# Substitutions in a minibinder against a curlin-associated protein

The binder covers a surface near the C-terminus of the target, a curlin-associated protein from Parvularcula marina. That surface comprises a β-strand, a neighbouring loop and the tail that follows the strand. All structures and binding changes described here are computational predictions, not measurements.

Target sequence, possibly one domain of the protein: MDTIHRRCRPTHLDKLLPAALFFLCGQALAQDGTVFIDQIGTQNISDVRQYGAMSTAEIRQNGDENSVDVLQEGNTNNIELSQTAASDAANIALIEQQGSANTAKVTQTVTGAIASGNANIAEQYQYGNNNSAEIIQEGRGNSALQLQDGNDNTSLIEQYGNNNTAINLQYGDGNALPFGVGIVQDGDSASVTVEQYAPGYGPN

Starting binder: MKVKILKEYPFDPKDFNKPHALLEIEKDDGTTVYAEVFGGFIILIVPSNVSFSEEEIEEIWEALSEVLEKYGYKGNIIIIKL

A model of the two together, with the target as the first chain:
């Protein structure tokens, strides 16, 4: 059972169109997702793997040597990624979503002349449902990692400057920093780890 | 692990800039850290070399259960490592 799944059968279809049109209407609901990749410049790499249904990934890379690796498993997950690099530096992103209705956004912008620091690195791992993660990096050599293991978690990391490190680990449901704020680093060589635990959760 | 309420402050649901309680947490190895309880979360700021196990996090929740109920607190634990 049941090789045909029809989801669109208008009651008046027999009045307007032949039976062949039933196949067109019924098949509109079986989409696996959408991937949009816009690459400007040289040696930009996007590796997007989508499994499940109705997930979206929008990737825009401008400049040289930007890299992103995306894995989406489950349903209705959304990724928006923008990487802008100068010719002498790179942005690297790794985004993994497992579950449903997770949203990930990464904005990486290399700024300034050749200076200290190398690639900006962003990592987002969302395991569960309705999680929201955003990383904004403006500068060089910044590193950000977000882990959301549970549901309805919100994480925002903003790094302005060079060689900053921020890690946000969230376990359980409904983790967010107070007042909708994020981790904000405006300077150089700052380091912070934020661990958040909902009731009944601990480190793993 | 031992958790003590060092001080309590008047509850003002409109003032999220002030803690409702100050807690002392002493780990079994003698490490002592301090926590502030706000209207929706508990914040600990610790040195980067201080970690909490899953069991220790559970002990913090258990020791705080009366304080959490008193303030109607349903928020999460936030540990900031610097």

In the starting design, the binder's fifth strand pairs with the target strand: binder Ile77, Ile79 and Lys81 form backbone hydrogen bonds with target Tyr197, Glu195 and Thr193, respectively. The binder's first helix lies against target Tyr197 and the tail, while binder Phe16 and Phe41 meet the target loop at Phe179 and Pro178. Each variant is built on, and compared with, the current lead, the best design up to that point.

## W61F

Following W61F, predicted binding to the target is enhanced. Trp61, in the binder's first helix, rests against target Ala198 and Pro199. Phenylalanine keeps both contacts and adds target Tyr197, suggesting that the smaller ring fits better where the strand ends. Binder Glu54 and Asn76 give up some contacts, but the variant becomes the current lead.

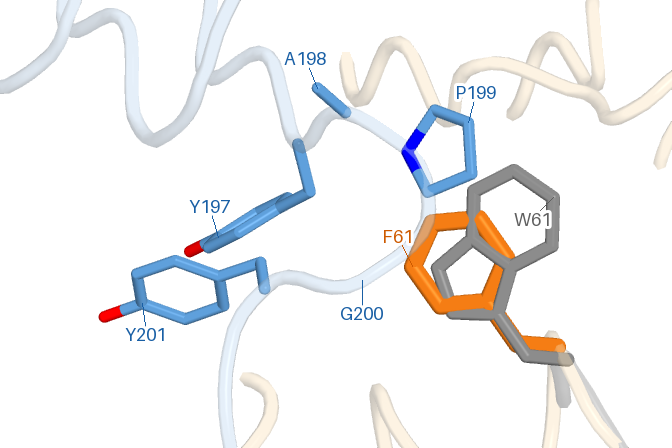
W61F is shown with the old side chain in gray, the new one in orange and target Tyr197 through Tyr201 in blue. The close-ups each come from a single predicted structure, whose polar contacts are dashed; the text counts only contacts that most of the models share.

## I77F

Compared with the current lead, I77F is predicted to bind far worse. Binder Ile77 both pairs with the backbone of target Tyr197 and packs against that residue. With phenylalanine, the complex cannot be modelled reliably. A bulky ring may be unable to occupy the space of a compact, β-branched side chain.

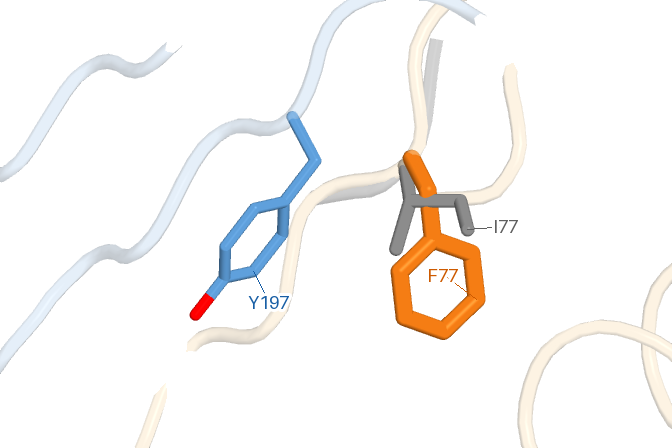
I77F is shown beside target Tyr197.

## G75E

In the predictions, G75E appears to compromise binding. Gly75, in the loop before the binder's fifth strand, only grazes target Ala198 and Pro199, and glutamate grazes Pro199 alone. Binder Asn76 gains packing against target Ala198. These shifts explain little; the loop may need the backbone freedom of glycine.

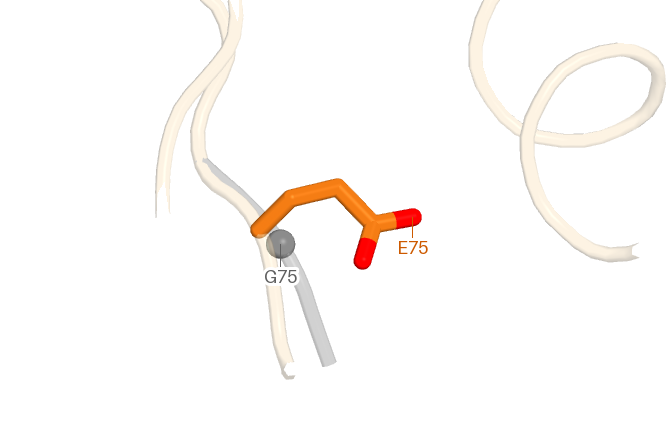
G75E is shown with no target residue near enough to draw.

## K81Q

Following K81Q, computed binding is greatly reduced. Lys81, near the end of the binder's fifth strand, forms a salt bridge with target Glu195. Glutamine preserves the backbone hydrogen bond and packing with target Thr193 but has no charge to offer. The missing salt bridge is the likely cost, although binder Lys74 also loses contact with target Pro199.

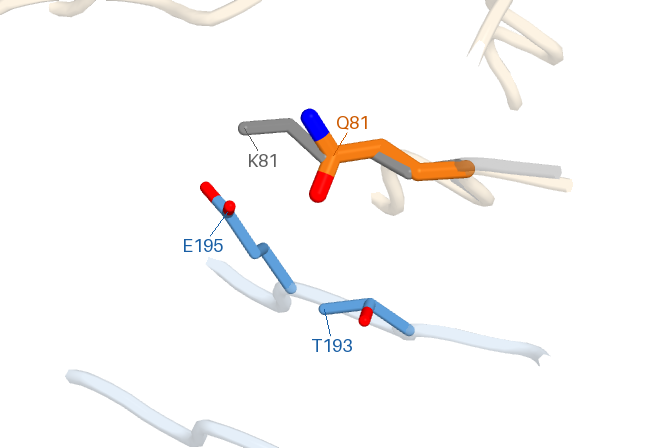
K81Q is shown with target Thr193 and Glu195.

## F61L

Against the current lead, F61L is far worse in predicted binding. Binder Phe61 lies across target Tyr197, Ala198 and Pro199, whereas leucine makes no persistent contact with the target. Hydrophobicity alone thus seems insufficient here, and a broad, flat ring may be needed to span the patch.

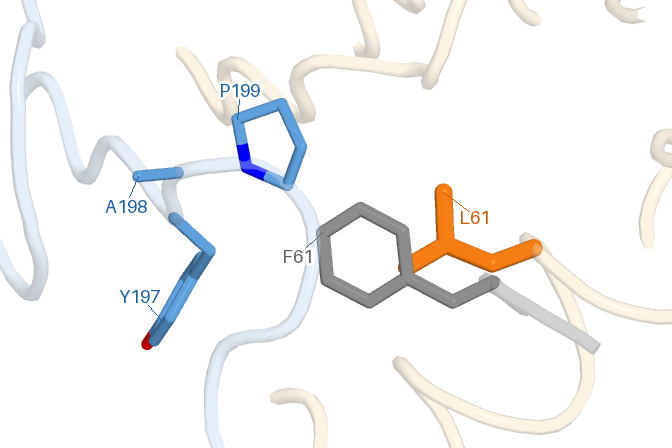
F61L is shown with target Tyr197, Ala198 and Pro199.

## F61Y

As modelled, F61Y appears to compromise binding severely. Tyrosine adds only a hydroxyl to the binder ring that covers target Tyr197, Ala198 and Pro199, yet no dependable binding arrangement emerges. Since the larger tryptophan is accommodated in the starting design, the difficulty may lie in a polar group at the ring's tip more than in overall size.

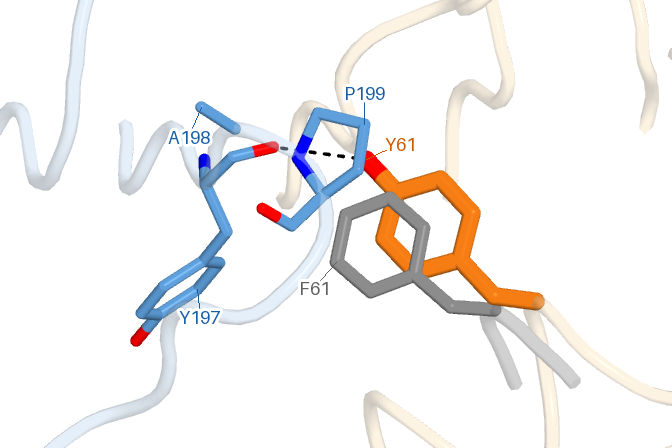
F61Y is shown beside target Tyr197, Ala198 and Pro199.

## K81H

After K81H, predicted binding falls sharply. Histidine keeps the binder strand's contacts with target Thr193, and it packs against and hydrogen-bonds to target Glu195. It is mostly uncharged at neutral pH, however, and the salt bridge disappears. Together with K81Q, this suggests that a neutral polar group cannot replace the charge.

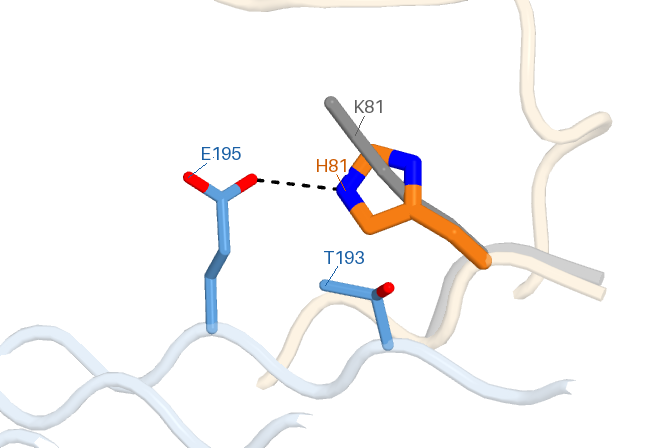
K81H is shown with target Thr193 and Glu195.

## I80P

Relative to the current lead, I80P is expected to bind far worse. Ile80, within the binder's pairing strand, sits against target Val194; the proline variant cannot be placed on the target with confidence. Proline lacks an amide hydrogen and constrains the backbone, so it probably distorts the strand between the hydrogen-bonding positions 79 and 81.

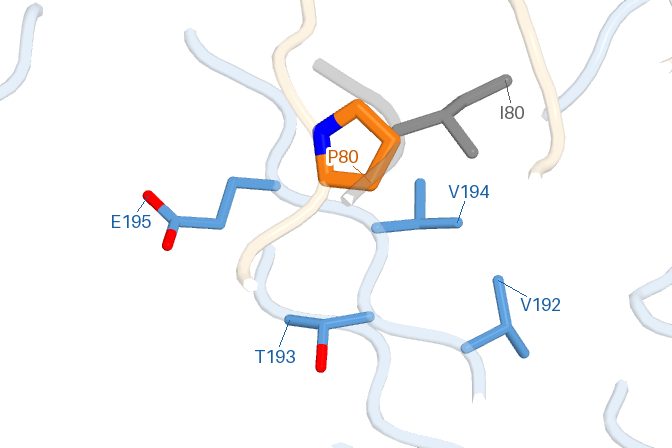
I80P is shown with target Val192, Thr193, Val194 and Glu195.

## E58V

In the predictions, E58V appears to be neutral. Glu58, in the binder's first helix, only brushes target Gly202 and Pro203, and valine is similarly marginal against these and Tyr201. Binder Ile57 gains contact with target Tyr201, while binder Phe16 loses target Phe179. Neither side chain at position 58 seems to engage the tail firmly, and the substitution is not retained.

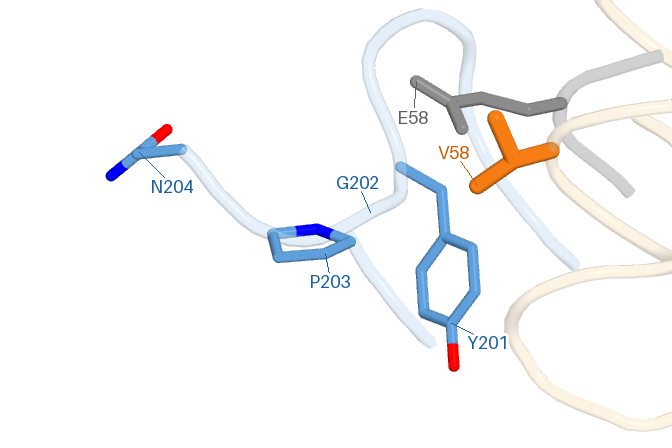
E58V is shown with target Tyr201, Gly202, Pro203 and Asn204.

## I77E

Following I77E, modelled binding is greatly reduced. The binder's strand loses the hydrophobic side chain that lies against target Tyr197, and no reliable complex is obtained. A carboxylate is costly to remove from water, and glutamate favors strands less than isoleucine does; either property could contribute.

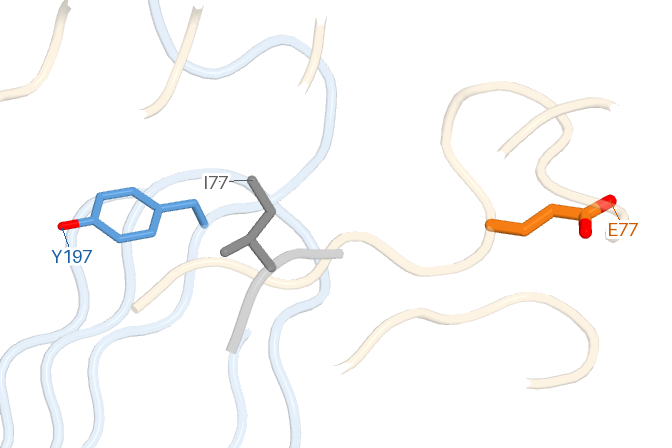
The I77E variant is laid onto the earlier design's pose, beside target Tyr197.

## K81R

Set against the current lead, K81R is predicted to bind worse. Arginine keeps the binder's salt bridge to target Glu195 and its backbone bond to target Thr193, but no longer packs against the threonine. The penalty is smaller than with glutamine or histidine, consistent with charge mattering most and the shape of lysine adding a better fit.

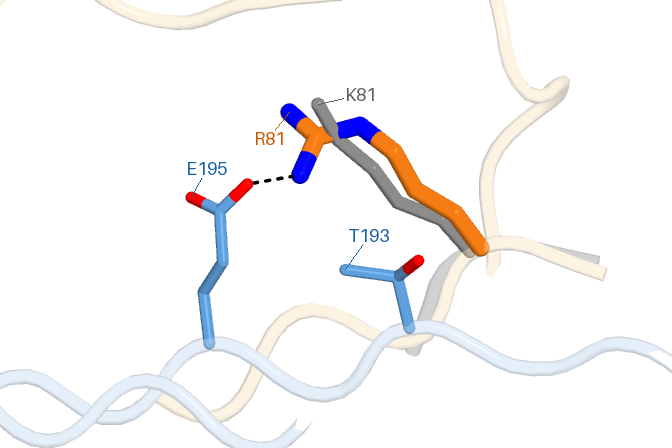
K81R is shown with target Thr193 and Glu195.

## I77M

As computed, I77M appears to weaken binding. Methionine maintains the binder's backbone bond to target Tyr197 but loses the packing against it. Elsewhere, binder Asn76 gains contacts with target Gly174 and Ala198, and binder Lys74 loses target Pro199. A flexible hydrophobic chain does less harm than phenylalanine or glutamate, but all three results point to a preference for the shape of isoleucine.

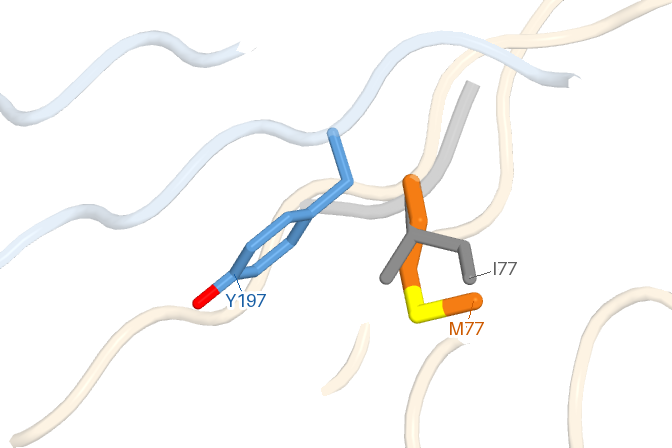
I77M is shown beside target Tyr197.

## N76R

Following N76R, predicted binding is enhanced. Asn76, at the start of the binder's fifth strand, hydrogen-bonds to target Asn175. Arginine keeps that interaction, bonds to the backbone of target Asp173 and Gly174, and packs against Gly174, Ala198 and Pro199. Its length and guanidinium donors plausibly let it bridge the target's loop and the end of its strand. Binder Ile57 and Phe61 also gain contact with target Tyr201, while binder Ile79 loses its packing against Tyr197. W61F/N76R becomes the current lead.

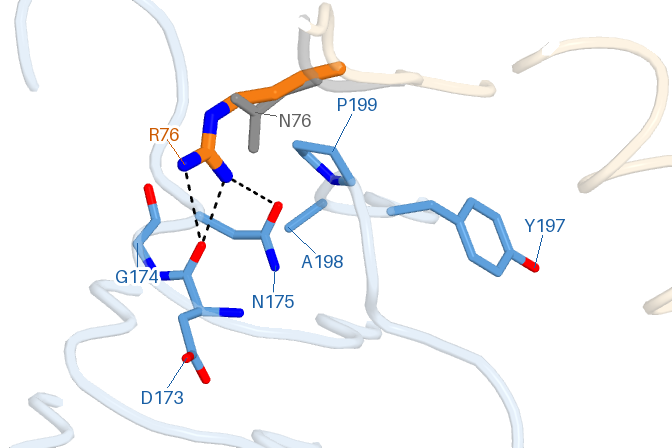
N76R is shown with target Asp173 through Asn175 and Tyr197 through Pro199.

## E58I

Compared with the current lead, E58I is predicted to bind better. Where binder Glu58 merely skims target Pro203, isoleucine settles against Gly202, and binder Glu54, a helical turn away, gains contact with target Tyr201. Isoleucine may reach the tail where the shorter valine falls short, although valine was tried without Arg76, so the comparison is imperfect. W61F/N76R/E58I becomes the current lead.

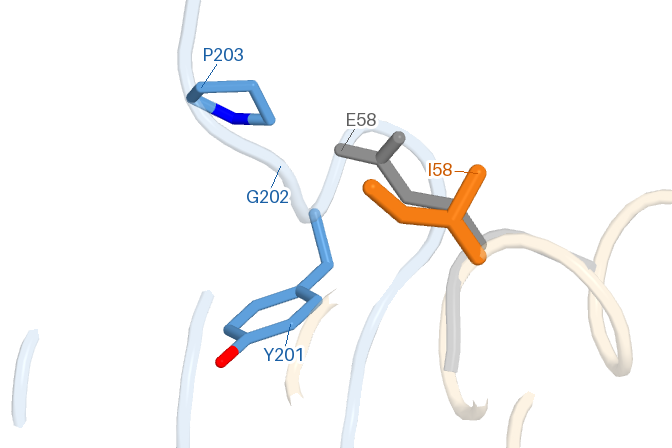
E58I is shown with target Tyr201, Gly202 and Pro203.

## F38Y

In the predictions, F38Y appears to compromise binding heavily. Neither residue at this position in the binder's third strand makes lasting contact with the target, so the interface contacts do not explain the result. The hydroxyl might disturb the binder's own packing.

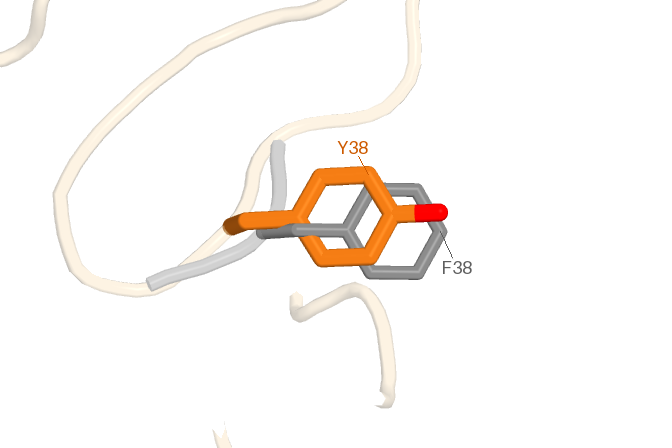
F38Y is shown with no target residue close enough to draw.

## F16P

After F16P, computed binding is much reduced. Phe16, in a binder loop, lies against target Pro178 and Phe179, whose rings are good partners for an aromatic side chain. Proline loses both contacts and may also reshape the loop. A new contact between binder Ile58 and target Pro203 evidently does not compensate.

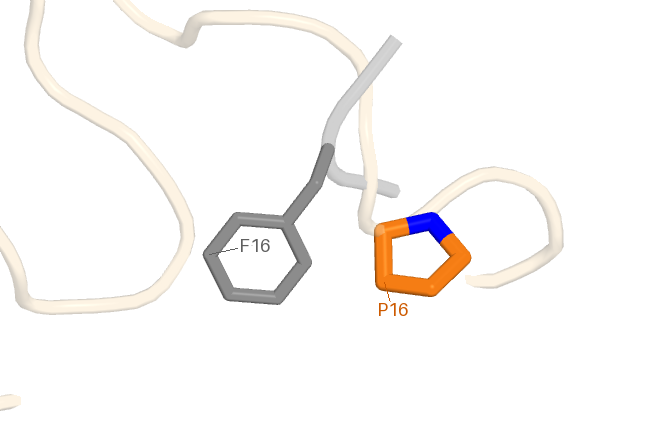
F16P is shown with the old binder laid onto the new pose and no target residue near enough to draw.

## N17Y

Against the current lead, N17Y is expected to bind far worse. Asn17, in the same binder loop, has no stable target contact, whereas tyrosine packs against target Phe179. That gain cannot account for the outcome. Asparagine may support a loop conformation that tyrosine disfavors.

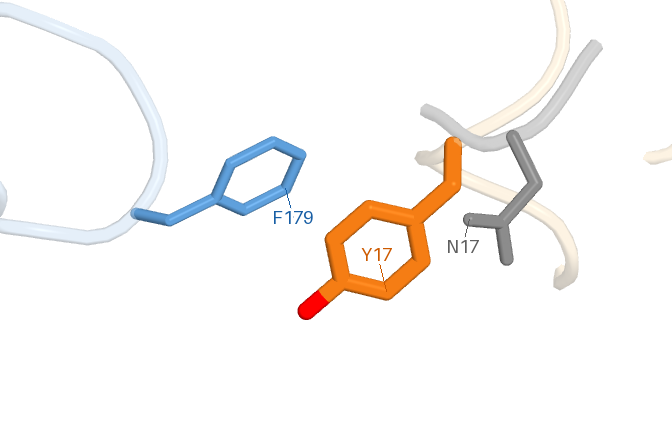
N17Y is shown beside target Phe179.

## E54K

As modelled, E54K appears to impair binding severely. Glu54, in the binder's first helix, rests against target Tyr201, while lysine meets Gly202 instead. Binder Ile57 makes the same switch, binder Phe61 also loses Tyr201, and binder Ile58 loses Gly202. The charge reversal seems to shift how the tail lies along the helix, at the expense of packing around the tyrosine.

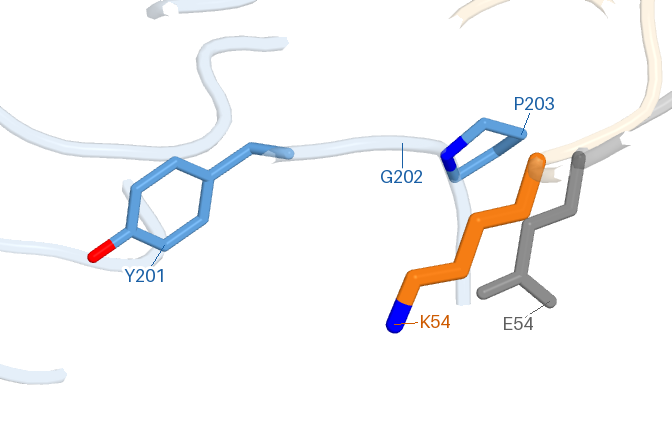
E54K is shown with target Tyr201, Gly202 and Pro203.

## E58I/W61F/N76R

The best design overall carries E58I/W61F/N76R. It is predicted to bind far better than the starting design, and its interface is modelled with confidence.

Final binder: MKVKILKEYPFDPKDFNKPHALLEIEKDDGTTVYAEVFGGFIILIVPSNVSFSEEEIIEIFEALSEVLEKYGYKGRIIIIKL

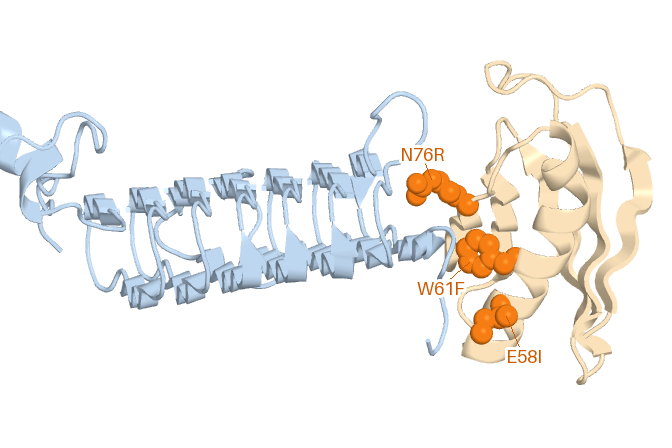
The final complex is shown with the target in pale blue, the binder in pale orange and the E58I/W61F/N76R side chains as orange spheres.

## What the target wants from a binder

The predictions favor a regular binder strand that pairs with target Thr193, Glu195 and Tyr197. Along it, they prefer isoleucine at position 77 against target Tyr197, lysine at 81 opposite target Glu195, and arginine at 76 reaching the backbone of the target loop. Binder Ile78, Ile80 and Leu82 supply further hydrophobic contact.

Beside the strand, they favor phenylalanine at binder position 61 and isoleucine at 58, with Glu54 and Ile57 retained against target Tyr201. Binder Phe16 and Phe41 provide aromatic cover for the target loop around Pro178 and Phe179.

They disfavor proline at binder positions 16 and 80, neutral side chains at 81, leucine or tyrosine at 61, lysine at 54, and aromatic, acidic or unbranched replacements at 77. They also favor keeping binder Asn17, Phe38 and Gly75, where the substitutions tried lower predicted binding even though the original residues have little or no contact with the target.